Side-chain swaps in a minibinder against a bacterial anti-sigma factor antagonist

The target is an anti-sigma factor antagonist from an unclassified bacterium.

Target sequence: MEFKLEERSQGDVVVLDVRGNLDVQSAPTLKVRLDSLVNFGHQKIVLNLSDVGFIDSTGVGSLIYAQKIINPIKGGLRIIGITPRNLNVFSVMNLTDVFSIMKTEEAAVGSFHRDDSTVH

Starting binder sequence: VSERERERRERRVRRLFERIIELLDPILAFASSDDGTRESRRRIDELIELAEKVIKAFLEADA

Here is the predicted structure of the unmutated complex.
């Protein structure tokens, strides 16, 4: 029952690897880490959910919180690695258009840089 | 922004977040169920619409 967050950098993008369940017990840990990243000035964050098993309503709420605090004008939140079962949770709630869900880490990181090359 | 204003804003965001969770609980319970009456489904569809509206307003608000 160990929940873990591992932080990696890809340039100015932070990739946060989430392992375990997102529920009432672990959501505060994620919230605190996201608050910290934002307070240190990080604006481009990728959440890797490939090792997340179960997401309950509190877990979904923590992802909504993440979307709120990470300013999309300056960067934003990207989600990768969500399992088909957990993606269905978002689909039931009509939340798939609220989040930027990407297929790979490369696509997520690249999405922040595609906007930066606006010449032409 | 003063520390006191920041703390009030954080409490407001937390309360709105908690309200969102209250809307999600019945939706997720229904989504796990194989059974539902037409009346149950109607109520869940109404909750989904309300939750979506509240979530979008929350994401658009200054906090």
């Amino acid at each position: 029952m160990e929940f873990k967050l591992e932080e990696r950098s890809q340039g100015d993008v932070v990739v946060l690897d989430v392992r375990g369940n997102l529920d009432v017990q672990s959501a505060p840990t994620l919230k605190v880490r996201l608050d910290s990243l934002v307070n240190f000035g990080h604006q481009k964050i990728v959440l890797n959910l490939s090792d997340v098993g179960f997401i309950d309503s509190t877990g979904v709420g923590s992802l909504i919180y993440a979307q709120k605090i990470i300013n999309p004008i300056k960067g934003g939140l990207r989600i990768i690695g969500i399992t088909p079962r957990n993606l269905n949770v978002f689909s039931v709630m009509n939340l798939t258009d609220v989040f930027s869900i990407m297929k790979t880490e490369e696509a997520a990181v690249g999405s922040f840089h595609r906007d930066d090359s606006t010449v032409h | 922004v003063s520390e006191r204003e920041r703390e009030r804003r954080e409490r407001r965001v937390r309360r709105l977040f908690e309200r969102i969770i209250e809307l999600l609980d019945p939706i997720l319970a229904f989504a796990s169920s194989d059974d539902g009456t037409r009346e149950s489904r109607r109520r869940i569809d109404e909750l989904i619409e309300l939750a979506e509206k509240v979530i979008k307003a929350f994401l658009e608000a200054d906090a």

All structures here are computed, so every effect on binding is a prediction rather than a measurement.

The first mutant carries F17M, in the binder's first helix, and its predicted binding improves. F17 lies against G61, S62 and Y65 of a target helix, whereas M17 keeps G61 and Y65 and exchanges S62 for I64. The flexible methionine may benefit from reaching that hydrophobic side chain. This mutant becomes the template, the best design so far, on which new swaps are made and against which they are judged.

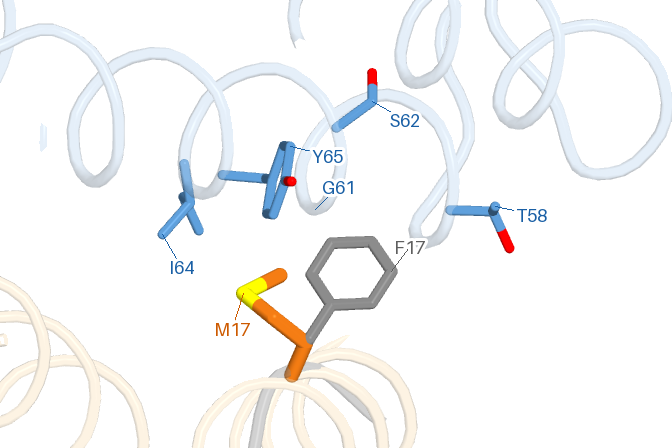
F17M beside target G61, S62, I64 and Y65, with the old side chain gray, the new one orange and target residues blue. Throughout, dashed lines are the polar contacts of just the one model drawn; only those that persist from model to model count as bonds in the text.

Introducing L24M/L59V into the binder lowers its predicted affinity. In the first helix, M24 retains the leucine's contacts with target S57, V60 and M93 and adds I64, while binder I27 also reaches M93. In the second helix, L59 touches target Q67, K68 and V98, but the shorter V59 holds only Q67. That loss may outweigh the gains, although neither swap is tested alone. The template stays.

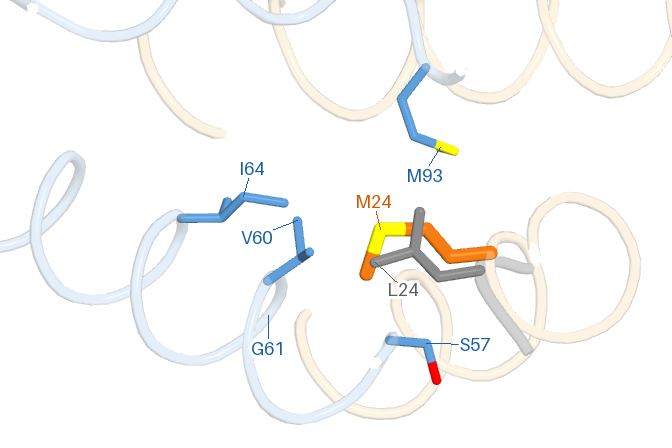
L24M with target S57, V60, I64 and M93.

The modelled affinity of E52L/I55F, set against the template, comes out far behind, and no reliable bound arrangement emerges. In the template's second helix, E52 hydrogen-bonds to target N94, and I55 nestles against target I64 and L95. Leucine cannot make that side-chain bond, and phenylalanine may be too bulky for the isoleucine's place. Either could be responsible, and both are dropped.

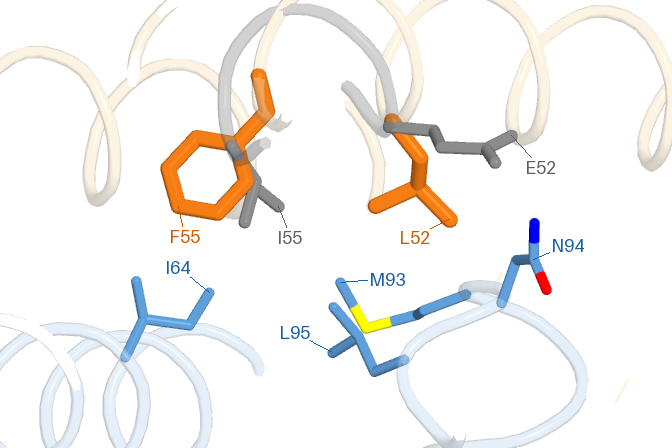
E52L/I55F near target I64, M93, N94 and L95.

For I55R/F58Y, the result is much poorer predicted binding, again without a credible placement on the target. Arginine brings a charge to a position that faces the hydrophobic target residues I64 and L95, which is plausibly costly. Tyrosine adds a hydroxyl to the ring that rests on target I64 and K68. Their effects cannot be separated here, and the template is retained.

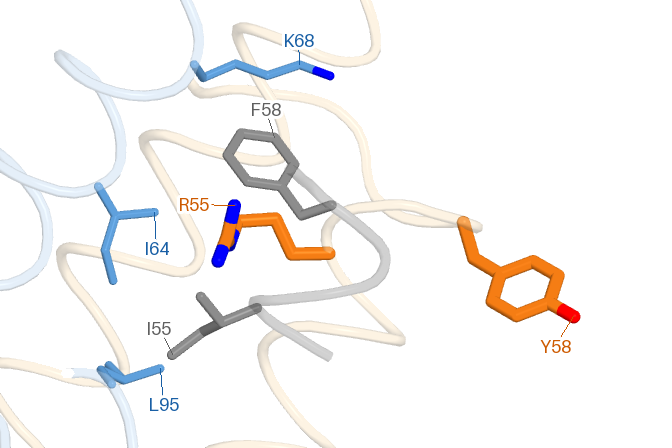
I55R/F58Y laid onto the template's pose, with target I64, K68 and L95.

Introducing L24F/I55V/K56Y sharply lowers the computed affinity and leaves the binder's position uncertain. A rigid ring replaces the leucine lying against target S57, V60 and M93, valine shortens the side chain facing target I64 and L95, and tyrosine removes the charge with which binder K56 forms a salt bridge to target D97. Crowding, looser packing and the lost charge pair are all possible causes. None of these swaps is kept.

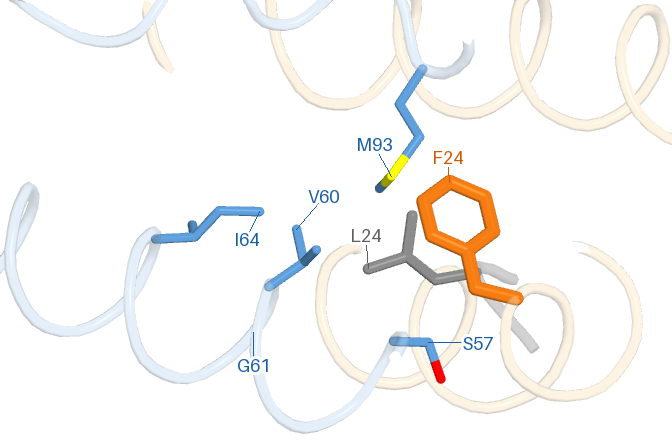
L24F with target S57, V60, I64 and M93.

The predicted affinity of F58L falls far short of the template's, and the complex cannot be modelled with confidence. Binder F58 packs against target I64 and K68 and also shares a backbone hydrogen bond with K68. Since this swap stands alone, it suggests that hydrophobicity is insufficient here: a broad aromatic face probably covers the isoleucine and the lysine's carbon chain better than leucine can. The template keeps its ring.

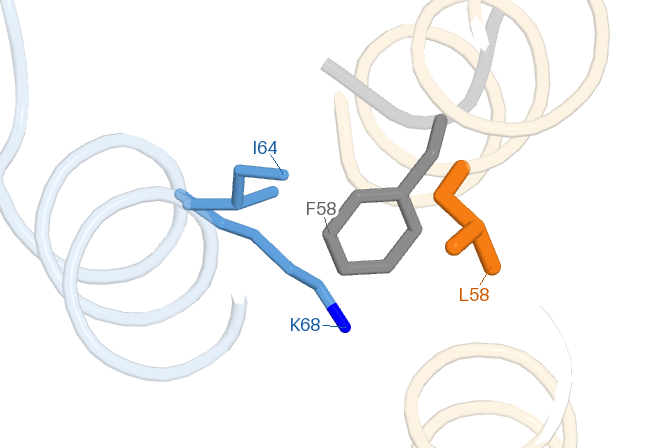
F58L beside target I64 and K68.

With L24K/D25Q, the verdict is far weaker predicted binding and no dependable docking. Lysine places a charge where leucine meets target V60 and M93, and glutamine replaces the short, charged aspartate that hydrogen-bonds to target S57. Burying the charge or disturbing the bond could each explain the result. The template is unchanged.

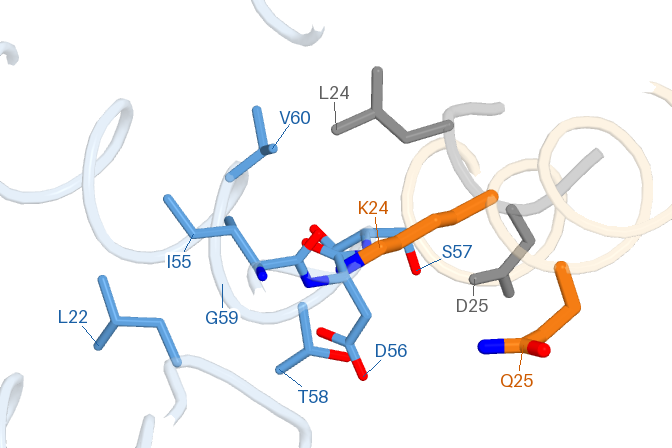
L24K/D25Q laid onto the template's pose, near target D56, S57, T58 and V60.

Introducing M17Y/F58Y greatly raises the predicted affinity. Y17 gives up the methionine's packing on target I64 and Y65, stays against G61, and hydrogen-bonds to the target backbone at G61 and S62. Glycine has no side chain, which probably lets the tyrosine approach so closely. Y58 preserves the phenylalanine's contacts with target I64 and K68.

Elsewhere, binder I20 gains target I64, and binder I27 gains V92 and M93. Binder I21, L28 and E52 stop packing against target T58, M93 and N94, respectively. The new hydrogen bonds are an attractive explanation, but neither swap is isolated. Y58 is evidently tolerated, which points to arginine as the likelier problem in I55R/F58Y. This mutant becomes the template.

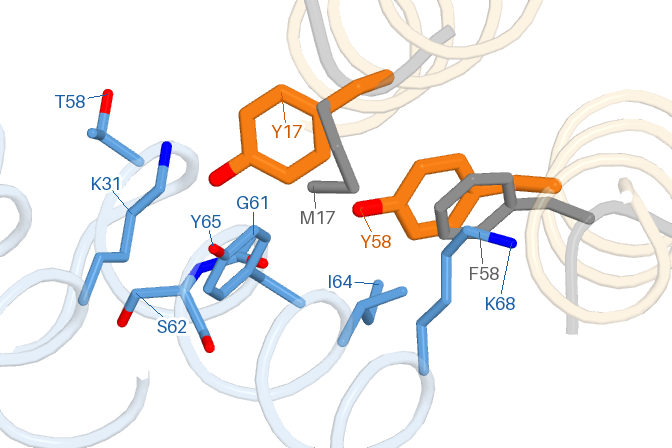
M17Y/F58Y with target K31, G61, S62, I64, Y65 and K68.

The modelled affinity of L24V/I48V/A51L comes out ahead of the template's. V24, though smaller than leucine, still touches target S57, V60 and M93. In the second helix, V48 contacts target M93 and N94 where isoleucine met V92 and M93, and L51 rests against M93, which alanine only grazed. Binder Y17 gains a hydrogen bond to target K31 and binder E52 packs against N94 again, while binder I27 and A31 lose target V92. Redistributing hydrophobic bulk may give a closer fit around M93, though no single swap can be credited. All three pass into the new template.

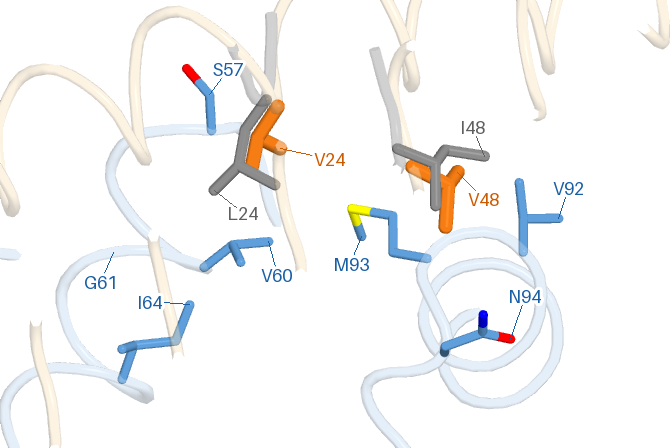
L24V/I48V with target S57, V60, V92, M93 and N94.

The outcome for L28M/E52S is essentially unchanged predicted binding. In the first helix, L28 touches target D56 and S57, whereas M28 keeps D56 and trades S57 for V89 and M93. The short S52 loses the glutamate's hydrogen bond and hardly reaches target N94. A gain might offset a loss, or both effects might be small. The template stays.

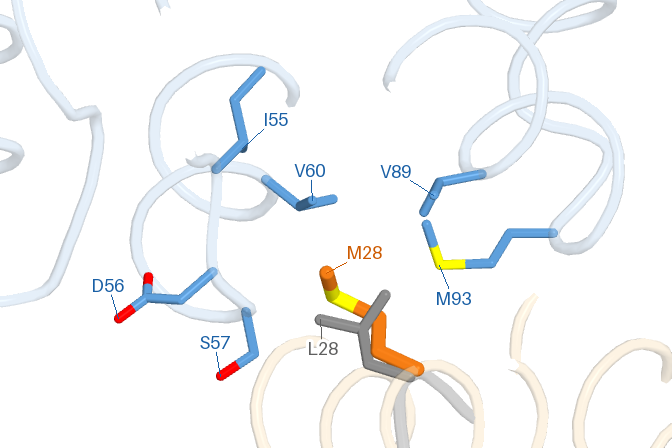
L28M with target D56, S57, V89 and M93.

Introducing E10L leaves the computed affinity about where it was. Neither side chain at this first-helix position makes lasting contact with the target, so the leucine presumably has no surface to pack against. It is not adopted.

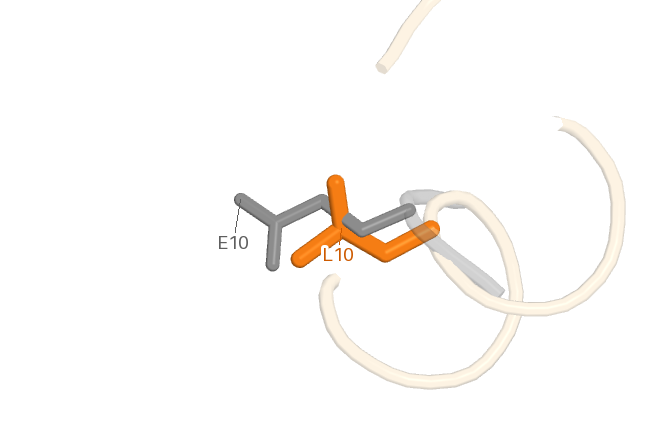
E10L, with no target residue close enough to be drawn.

The predicted affinity of L28M alone comes out even with the template's. Methionine again holds target D56 and exchanges S57 for V89 and M93, but the added hydrophobic contact brings no clear return, and L28 is retained. This also suggests that E52S cost little in the earlier pair, so the bond to target N94 may be dispensable.

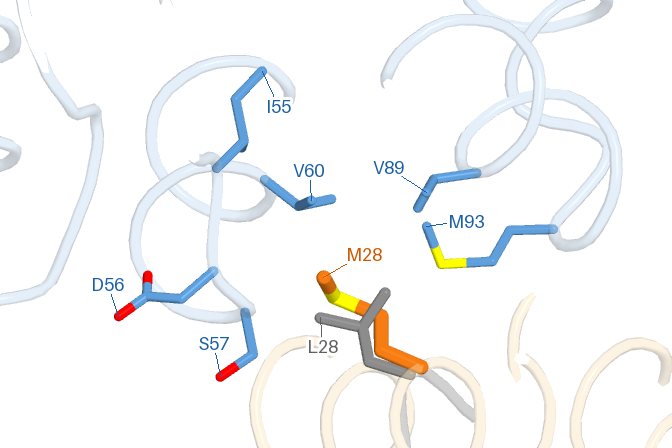
L28M on its own, beside target D56, S57, V89 and M93.

For K53R, predicted binding is effectively unaffected. This second-helix swap preserves the positive charge, and neither residue engages the target consistently. The template keeps its lysine.

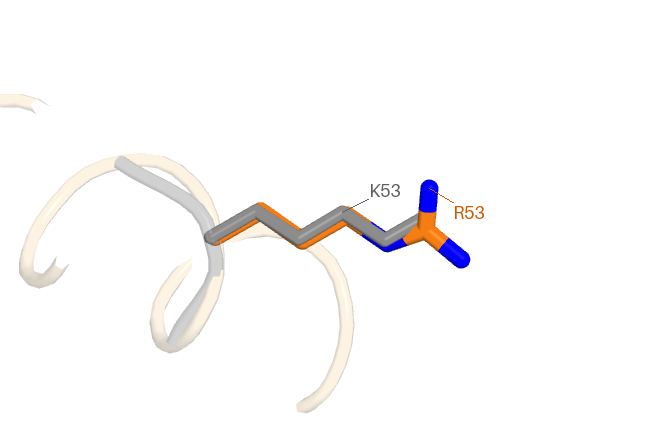
K53R, with no target residue near enough to show.

Introducing V1M/L28M/A61V roughly maintains the modelled affinity. The binder's N-terminal residue has no stable target contact in either form, and M28 repeats its shift from target S57 toward V89 and M93. In the binder's C-terminal tail, V61 keeps the alanine's backbone hydrogen bond with target K68, an interaction that needs no particular side chain. None of the swaps is carried forward.

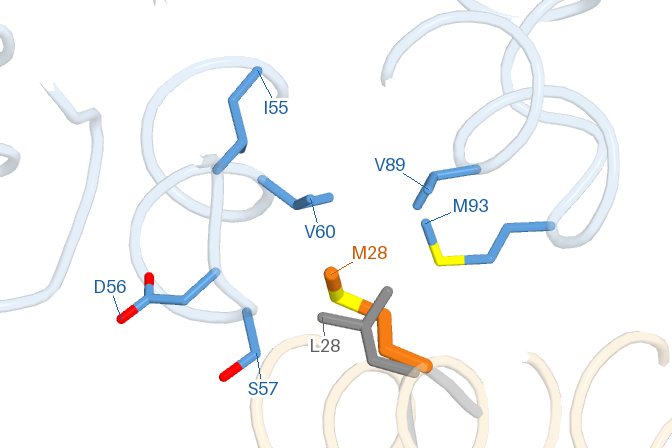
L28M from the V1M/L28M/A61V mutant, with target D56, S57, V89 and M93.

The expected affinity of E10L/L28M is about level with the template's. Binder L10 remains out of steady contact, and M28 meets target D56, V89 and M93 as before. Swaps that are neutral separately are also neutral together here, and the template stands.

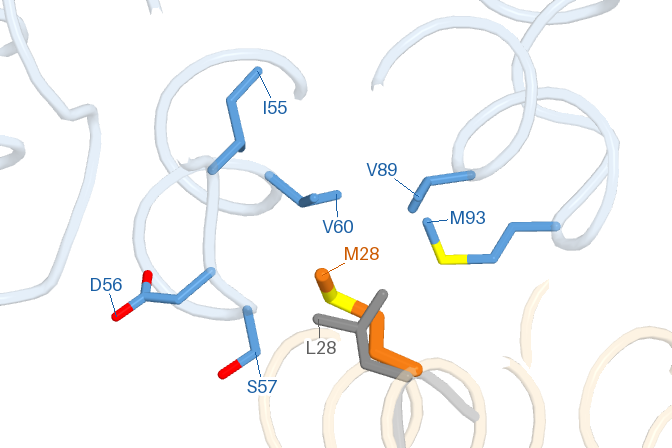
L28M from the E10L/L28M mutant, with target D56, S57, V89 and M93.

With A63V, the prediction is little change in binding. The binder's C-terminal residue forms no persistent target contact as alanine or valine, so the extra bulk probably has nothing to act on. The alanine remains.

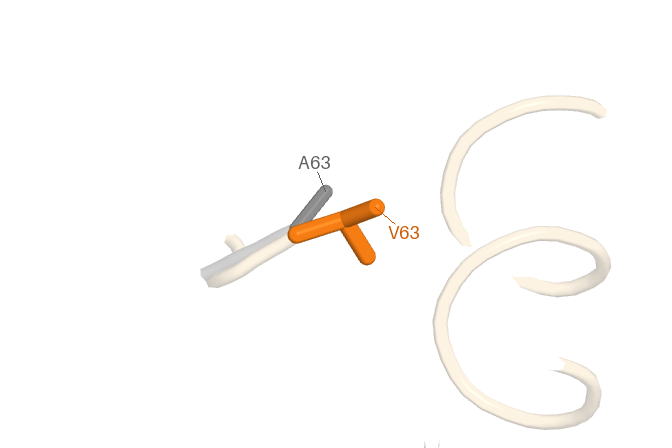
A63V, with no target residue within drawing range.

Introducing A29R/T37S/A61V keeps the predicted affinity about the same. Binder positions 29, in the first helix, and 37, in the connecting loop, lack steady target contacts before and after. V61 again preserves the backbone bond with target K68. The template is retained.

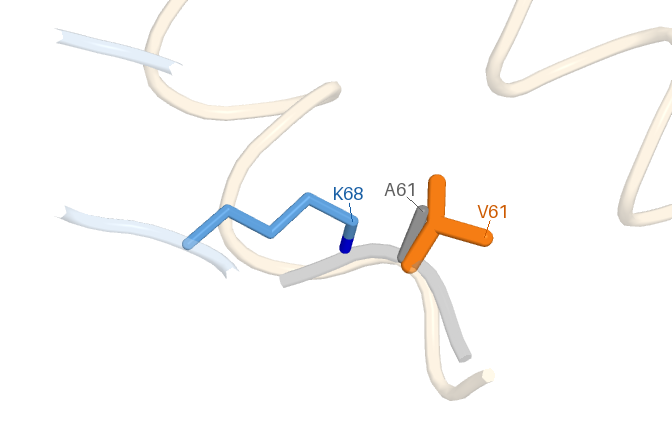
A61V beside target K68.

The computed affinity of L28M/T37S comes out roughly even with the template's. M28 once more replaces contact with target S57 by contact with V89 and M93, while the loop serine, like the threonine, does not engage the target. Neither swap is adopted.

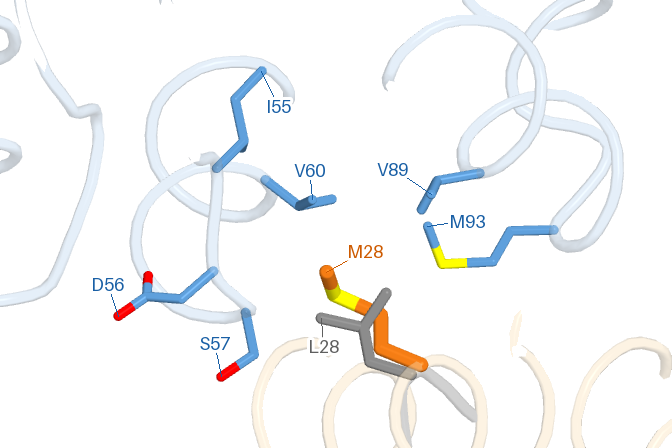
L28M from the L28M/T37S mutant, with target D56, S57, V89 and M93.

The best design overall carries F17Y/L24V/I48V/A51L/F58Y relative to the start. Its interface is modelled with confidence, and it is predicted to bind far better than the starting binder.

Final binder sequence: VSERERERRERRVRRLYERIIELVDPILAFASSDDGTRESRRRIDELVELLEKVIKAYLEADA

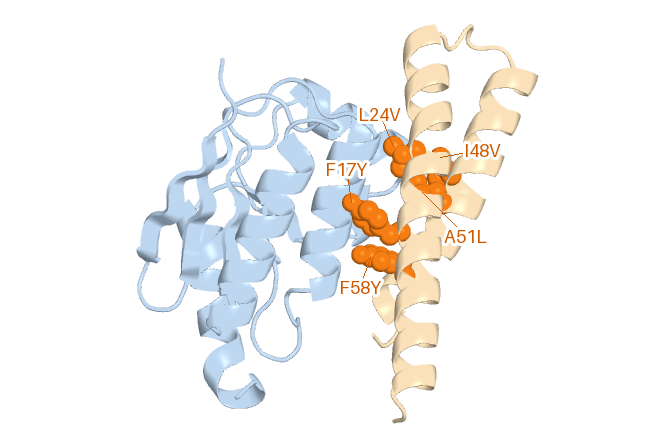
The whole final complex, with the target pale blue, the binder pale orange and side chains that differ from the start as orange spheres.

Against this target, the predictions favor two helices that cover the hydrophobic surface around V60, I64 and M93, with polar contacts at its edges. On the binder, they favor tyrosine at 17, hydrogen-bonding to target K31 and the G61 backbone, and an aromatic ring at 58, against target I64 and K68. They favor a compact aliphatic residue at 24, with V48 and L51 joining it and I27 around target M93, although the swaps at 24, 48 and 51 are supported only as a set. The best design also retains I20 and I55 against target I64, I21 and D25 against S57, and L59 against Q67 and K68. Binder position 28 accepts leucine or methionine, 52 tolerates serine, and 61 appears to contribute through its backbone.

The clearest swap to avoid is leucine at binder position 58. Charged or aromatic residues at 24 and 55, shorter side chains at 55 and 59, and the replacement of D25 or K56 also warrant caution, though each appears only in combined mutants with poorer predicted binding. The swaps tried away from the interface offer no predicted gain.